# Editing a minibinder against a nuclear transport factor 2 family protein

The target is a nuclear transport factor 2 family protein from Gammaproteobacteria: MLKALTSFILLLASTAAYAQASDKIIIDLPSLKKSNWSEQELNNARIITDFVQNIMNNHDFDYVLTHYNDSSYIQHNRNLPDKITGLVGFLQEFVEEYPDYTYDVKHIYVDGDYVIFHSHATLNAEDRGNDEKGMNIIDKWRL

The starting design is a minibinder of 64 residues: MELLLIAVINNEEDALKIMRMLRKLFFGDDDDDDDDDDDDVSITLIKVKDGGKDKYILIFYINF

Predicted starting complex, target first:
């Protein structure tokens, strides 16, 4: 009797955790990748997808500032930290202004060091799925 | 790392607000005019017509 009650409580807690995790938009790279990508192109897509997932959907800006500020050392750009800080600052304010914002990646294109996302972003929850609302976005990244 | 982002925005108020937010964060409050281009950051907003509707094209470039 006591063990059955404990199992029921653990099941309810698992269900609640699952429901909460479903609110986050995750870029489904496995379903979006193309079979003709080279191993290097797939790795490039993984890098940019990780960056975009964390800034656009997770809003984990500490992760971005830590991981990508160091990894871009070969650029030798003295202004790089300021520009990443500016982008993060914009996205922090953007999420405050549009808390229901979604960034939904529809297609990924890769050619060498270039990774291109096609996305539809909605600014309000009631607009999801409506092409006449929000934004259609093309973003081209070069490593 | 470079980013070139092109967004087609359907609402004028949102487009103008986003443009102001971008200019503030990259060029600061004390210089709000349209000469805020440099080699590593560019922000442009263009109004266009598409099928009798106004649309707004945001073009944002940054070299990290």
């Amino acid at each position: 009797m006591l063990k059955a009650l404990t199992s029921f409580i653990l099941l309810l807690a698992s269900t609640a955790a699952y429901a909460q995790a479903s609110d986050k938009i995750i870029i489904d790279l496995p379903s979006l990748k193309k079979s003709n990508w080279s191993e290097q192109e797939l790795n490039n897509a993984r890098i940019i997808t990780d960056f975009v997932q964390n800034i656009m959907n997770n809003h984990d800006f500490d992760y971005v500032l830590t991981h990508y500020n160091d990894s871009s050392y070969i650029q030798h750009n003295r202004n790089l930290p300021d520009k990443i800080t500016g982008l993060v600052g914009f996205l922090q304010e953007f999420v405050e202004e549009y808390p229901d914002y979604t960034y939904d990646v529809k297609h990924i294109y890769v050619d060498g060091d270039y990774v291109i996302f096609h996305s539809h972003a909605t600014l309000n929850a009631e607009d999801r799925g409506n092409d006449e609302k929000g934004m259609n976005i093309i973003d081209k990244w070069r490593l | 790392m470079e980013l070139l982002l092109i967004a087609v925005i359907n609402n004028e108020e949102d487009a103008l607000k986003i443009m102001r937010m971008l200019r503030k964060l990259f060029f600061g409050d004390d210089d709000d005019d349209d000469d805020d281009d440099d080699d590593d950051v560019s922000i442009t907003l263009i109004k266009v017509k598409d099928g009798g509707k106004d649309k707004y094209i945001l073009i944002f470039y940054i070299n990290f």

The site has two main parts. The binder's first strand pairs, backbone to backbone, with the target strand running from M135 to R142. The binder's helix lies against a target helix that presents F90, E93, F94 and E97, with Y98 just beyond. In addition, the binder's last residue, F64, sits among target F51, L80, I84 and L87, and several binder residues meet target K83.

All structures and binding effects described here are computed, not measured. Each mutant is made from the current lead, the best design so far, and compared with it.

## 1. Positions 40 and 64

Changing D to E at position 40 and F to Y at position 64 is predicted to destabilize the complex. Binder loop residue D40 forms a salt bridge with target K83, which the longer E40 does not hold. Binder Y64 touches only that lysine, giving up target F51, L80, I84 and L87. A hydroxyl may suit this nonpolar patch poorly, though either edit could be responsible.

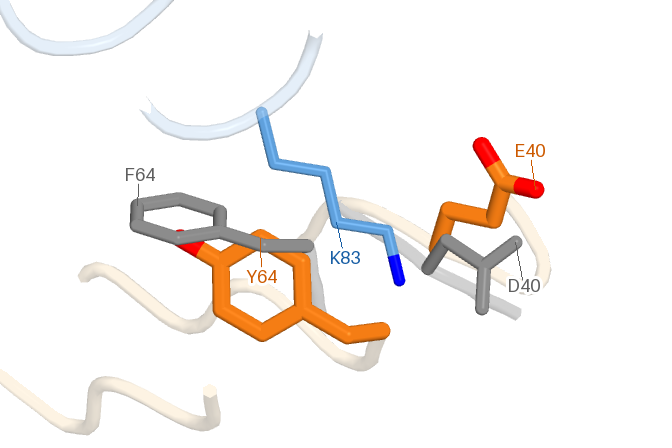
F to Y at position 64 and D to E at position 40 near target K83, with the old binder laid onto the new pose, old side chains gray, new ones orange and target residues blue. Each close-up shows one of several predicted models, with close polar atoms joined by dashes; some don't hold up in repeat predictions, and the text doesn't count them.

## 2. Positions 14 and 64

With D to V at position 14 and F to L at position 64, predicted binding is about the same. On the binder's helix, V14 keeps contact with target L123 but cannot make aspartate's hydrogen bond to target Y98. Binder L64 retains target I84 and L87, trading F51 and L80 for K83. The hydrogen bond appears dispensable, unless the edits offset each other.

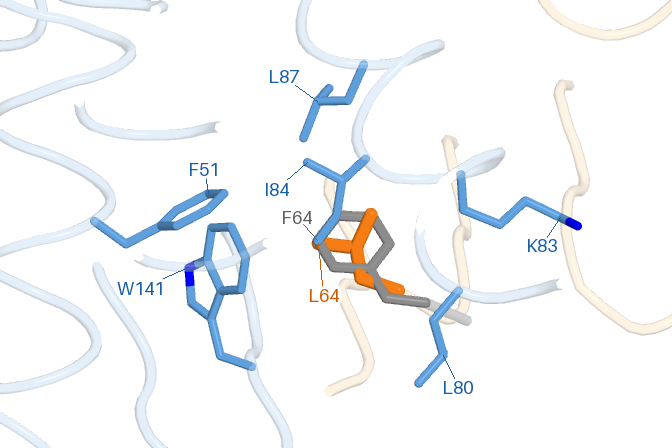
F to L at position 64, among target F51, L80, K83, I84, L87 and W141.

## 3. Positions 22 and 26

The mutant with L to F at position 22 and F to H at position 26 is expected to bind much like the current lead. Both edits lie in the binder's helix. F22 rests on target F90 as leucine does, while the more polar H26 loses phenylalanine's contacts with target G86 and L87. Either those contacts matter little or the new ring at 22 compensates.

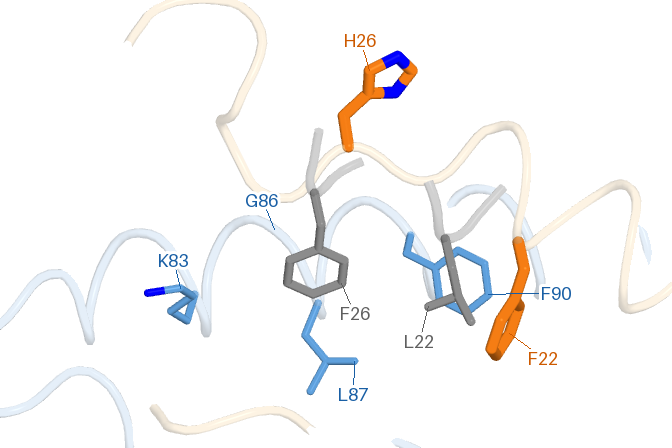
F to H at position 26 and L to F at position 22, with target K83, G86, L87 and F90.

## 4. Position 22

On its own, L to Y at position 22 is expected to give a weaker binder. Tyrosine still meets target F90, while binder D14 loses target Y98 and binder N10 shifts a hydrogen bond from the backbone of target G134 to that of D131. Mutant 2 tolerates similar losses, so the cost may instead lie in placing a hydroxyl in nonpolar surroundings.

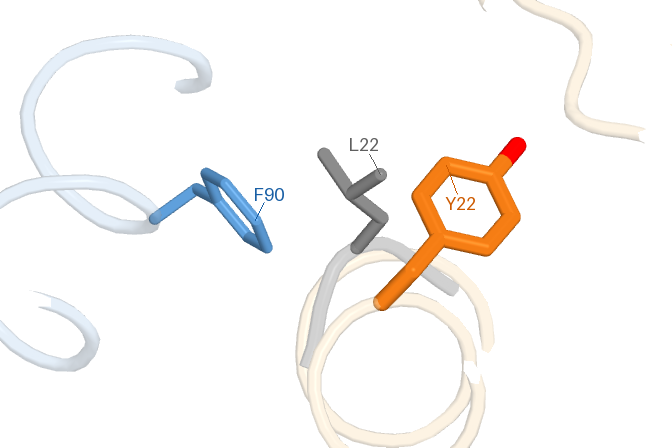
L to Y at position 22, beside target F90.

## 5. Positions 4 and 17

Together, L to Q at position 4 and K to I at position 17 are predicted to destabilize the complex greatly. Binder Q4 preserves the strand pairing with target K140 and adds a hydrogen bond to it. On the binder's helix, I17 forfeits lysine's salt bridge with target E97 and only grazes Y98. The bridge from binder K24 to target E93 also disappears. Lost charge pairing is a plausible cause, but the strand edit may contribute.

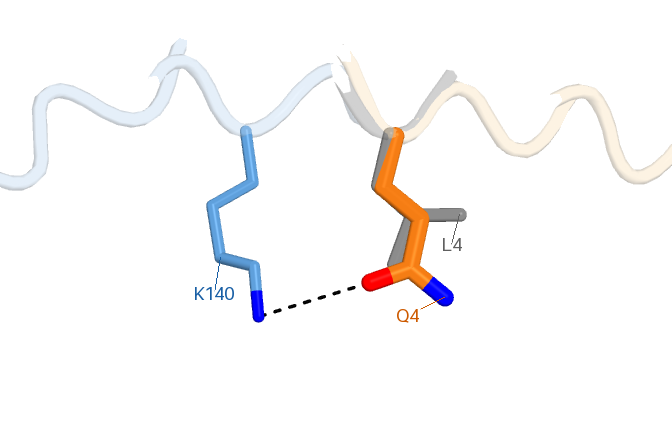
L to Q at position 4, beside target K140.

## 6. Positions 14 and 40

This mutant carries D to N at position 14 and D to M at position 40, and is expected to be a weaker binder. Binder N14 still hydrogen bonds to target Y98. Binder M40 lies against target L80 and K83 but has no charge for a salt bridge. Mutant 1 loses the same bridge, which suggests that it matters, although neither mutant isolates it.

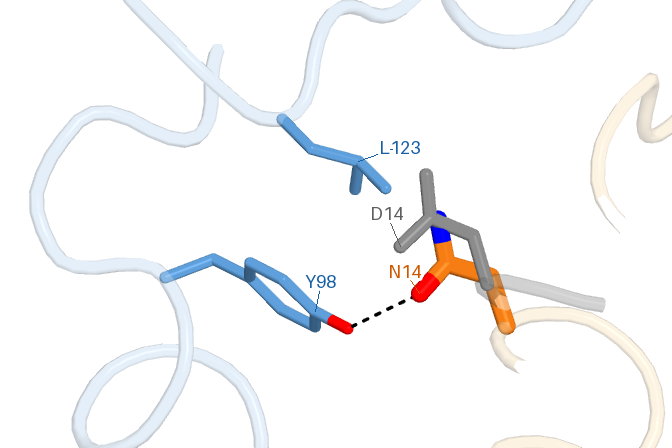
D to N at position 14, with target Y98 and L123.

## 7. Positions 2 and 64

Combining E to Q at position 2 with F to L at position 64 leaves the predicted stability of the complex essentially unchanged. Binder Q2 loses the salt bridge to target R142 but keeps the backbone hydrogen bond, so strand pairing may count for more than charge here. Binder L64 again touches target K83, I84 and L87. The starting design remains the current lead.

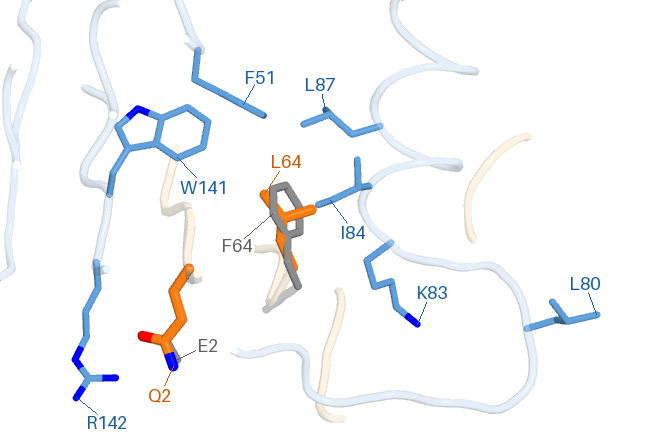
F to L at position 64 and E to Q at position 2, with target residues including F51, K83, I84, L87 and R142.

## 8. Position 25

The edit L to N at position 25 is predicted to stabilize the complex. Leucine at this point on the binder's helix touches target G89 and F90. Asparagine keeps both, adds target G86 and hydrogen bonds to target E93. Glycines leave room for a close approach, and a compact amide probably fits there while offering the nearby carboxylate a partner. This mutant becomes the current lead.

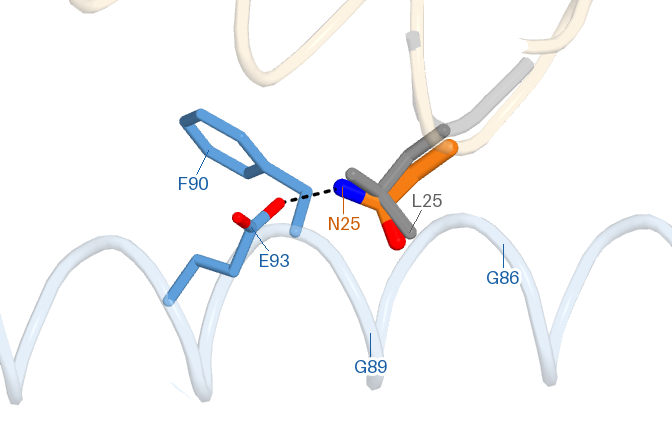
L to N at position 25, with target G86, G89, F90 and E93.

## 9. Position 5

Changing L to M at position 5 makes little difference to predicted binding. On the binder's first strand, leucine touches target I137 and D139, whereas methionine touches only I137. Keeping that nonpolar contact seems sufficient, but the edit is not carried forward.

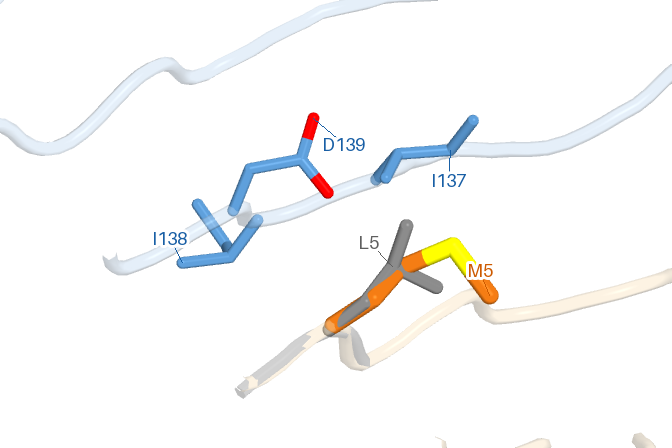
L to M at position 5, opposite target I137, I138 and D139.

## 10. Position 18

With I to V at position 18, the design is expected to be a weaker binder. Both side chains reach from the binder's helix to target F90 and F94, so no lost partner explains the result. Valine is one carbon smaller and may fill the space against these rings less completely.

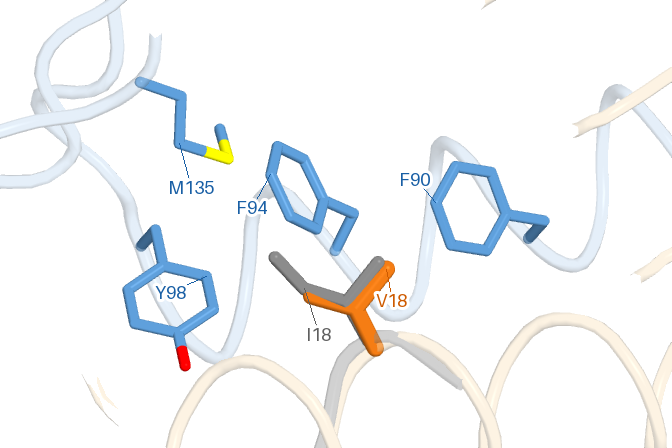
I to V at position 18, with target F90, F94, Y98 and M135.

## 11. Positions 26 and 63

The pairing of F to V at position 26 and N to K at position 63 is predicted to destabilize the complex. In the current lead, binder F26 spans target K83, G86 and L87, while valine merely brushes G86. Binder residue 63 makes only glancing contact with target K83 before and after. Mutant 3 tolerates lost contacts at 26, so valine's poor fit to helices, or a new positive charge near the target lysine, may also be involved.

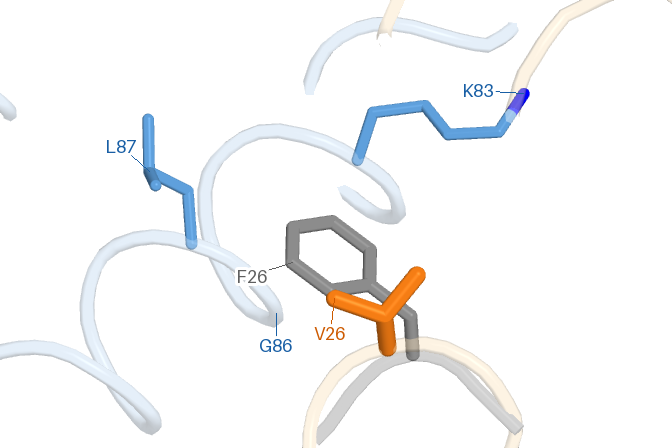
F to V at position 26, with target K83, G86 and L87.

## 12. Positions 62 and 64

A mutant with I to V at position 62 and F to L at position 64 is expected to be a stronger binder. Both positions, on the binder's third strand, keep the partners they have in the current lead: target K83 for 62, and target F51, K83, I84 and L87 for 64. The contacts do not explain the gain, though smaller side chains might settle together more easily. Neither edit can take sole credit, and both join N25 in the current lead.

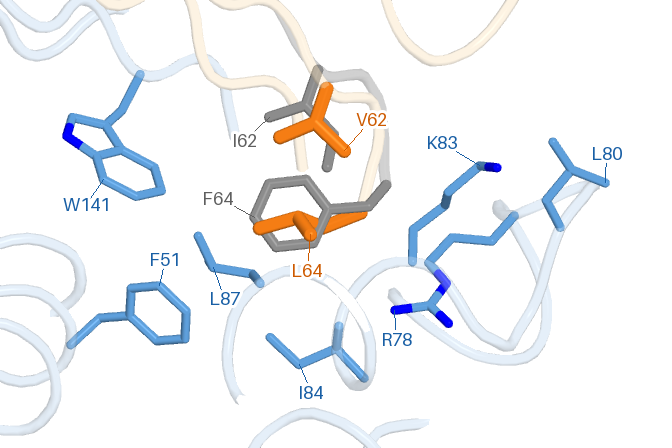
F to L at position 64 and I to V at position 62, with target residues including F51, K83, I84 and L87.

## 13. Position 22

Changing L to M at position 22 is predicted to destabilize the complex. Methionine maintains the contact with target F90, but binder K24 no longer rests against target E93. Leucine's branched, less flexible side chain may seat the helix better.

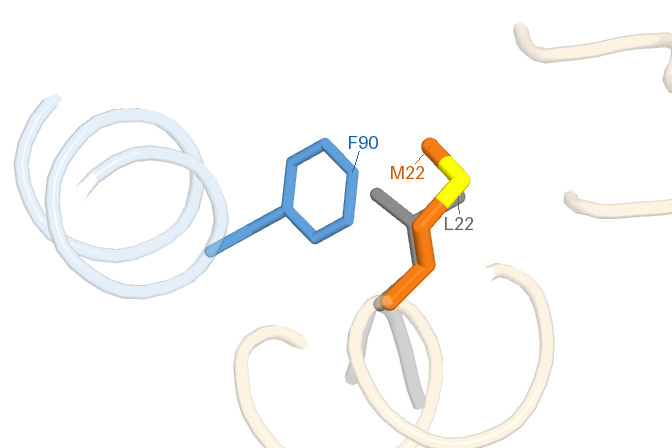
L to M at position 22, beside target F90.

## 14. Positions 5 and 21

With L to M at position 5 and M to L at position 21, a weaker binder is expected. Binder M5 again loses target D139. Binder L21 keeps target F90, E93 and F94, while binder D14 loses its packing against target Y98. Since the edit at 5 is neutral in mutant 9, suspicion falls on 21, where unbranched methionine may conform better to the aromatic surface.

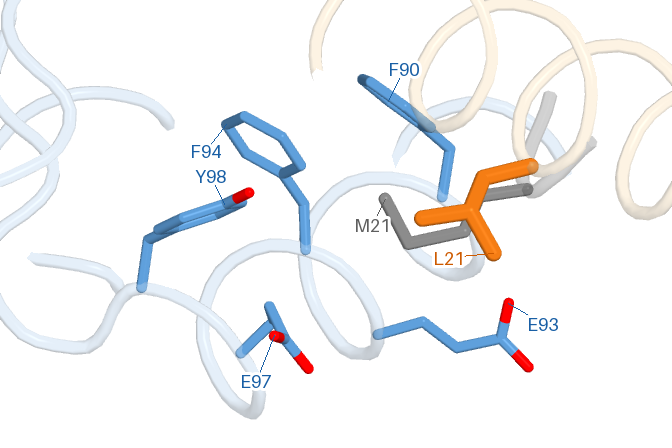
M to L at position 21, with target F90, E93, F94, E97 and Y98.

## 15. Position 13

The charge reversal E to K at position 13 is predicted neither to stabilize nor to destabilize the complex appreciably. Neither side chain at this binder helix position makes lasting contact with the target, which probably explains the tolerance. Binder K24 loses its packing against target E93 here too, so that loss alone is unlikely to account for mutant 13.

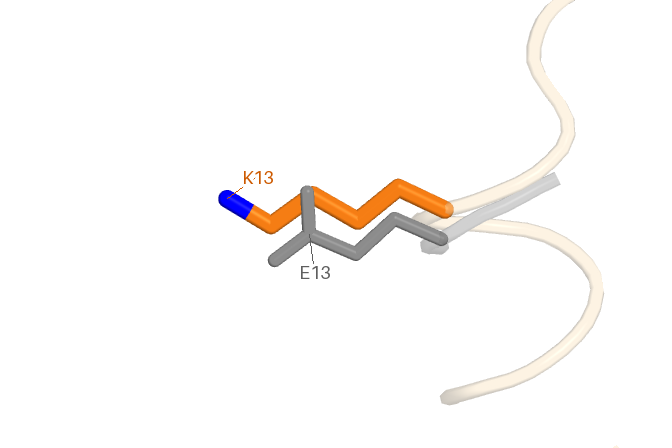
E to K at position 13, with no target residue close enough to draw.

## 16. Position 5

Made alone on the current lead, L to M at position 5 is expected to give an about equally strong binder. As before, methionine keeps target I137 and loses D139. This mutant differs from mutant 14 only at binder position 21, which strengthens the case that leucine there causes the predicted weakening.

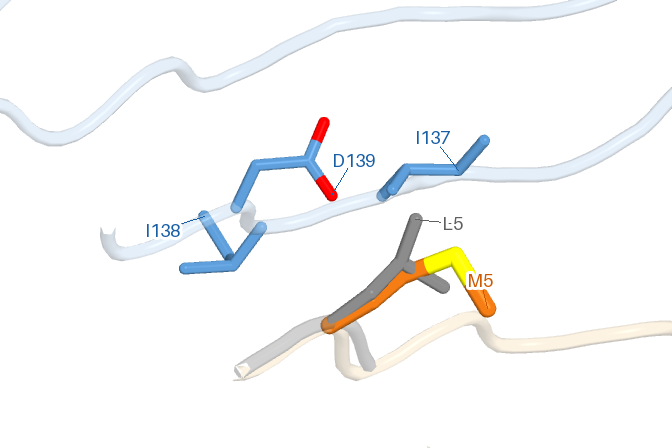
L to M at position 5, alongside target I137, I138 and D139.

## 17. Position 10

After N to Q at position 10, the predicted stability of the complex stays about level. In this binder loop, asparagine hydrogen bonds to the backbone of target G134, and the longer glutamine bonds to that of E132 instead. One bond appears to substitute for the other, and the current lead stands.

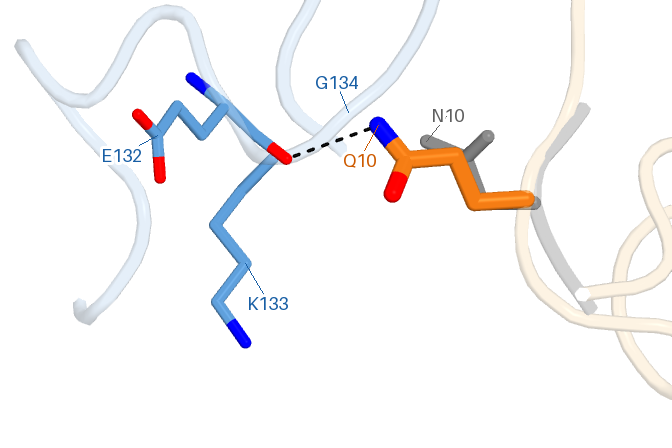
N to Q at position 10, with target E132, K133 and G134.

## The final design

The best design overall is mutant 12: MELLLIAVINNEEDALKIMRMLRKNFFGDDDDDDDDDDDDVSITLIKVKDGGKDKYILIFYVNL

It carries L to N at position 25, I to V at position 62 and F to L at position 64. It is expected to be a much stronger binder than the starting design, and its interface is modelled with confidence.

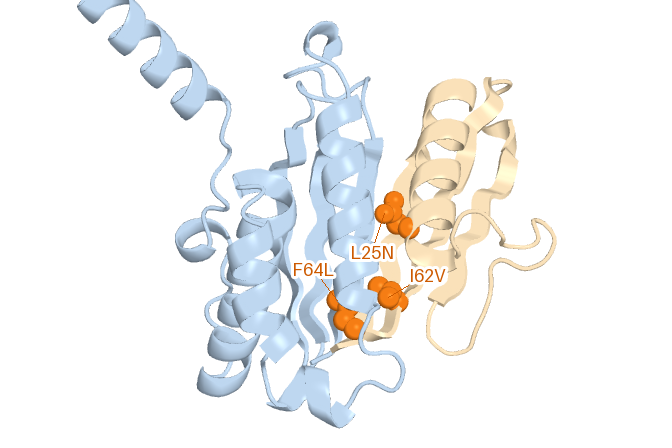
The whole final complex, with the target pale blue, the binder pale orange and the side chains that differ from the start as orange spheres.

## What this target wants from a binder

The predictions favor a strand whose positions 2, 4, 6 and 8 pair through the backbone with target R142, K140, I138 and N136. Conservative edits at binder positions 2, 5 and 10 appear tolerated.

The binder's helix is more demanding. Against target F90 and F94, the predictions favor nonpolar side chains of particular shapes: I18, M21 and L22. Valine at 18, leucine at 21, and methionine or tyrosine at 22 are all expected to weaken binding despite keeping the same partners. At the edge of this patch, the small polar N25 is favored, lying against target G86 and G89 and bonding to E93. Binder K17 and K24 supply salt bridges to target E97 and E93.

Around target F51, K83, I84 and L87, the favored combination is aliphatic V62 and L64, with an acidic binder loop residue nearby to pair with the lysine (D40 at the start, D38 in the final model). Glutamine at 4 with isoleucine at 17 is the clearest combination to avoid. Valine at 26, glutamate or methionine at 40, lysine at 63 and tyrosine at 64 also call for caution, though the predictions against them come only from paired edits.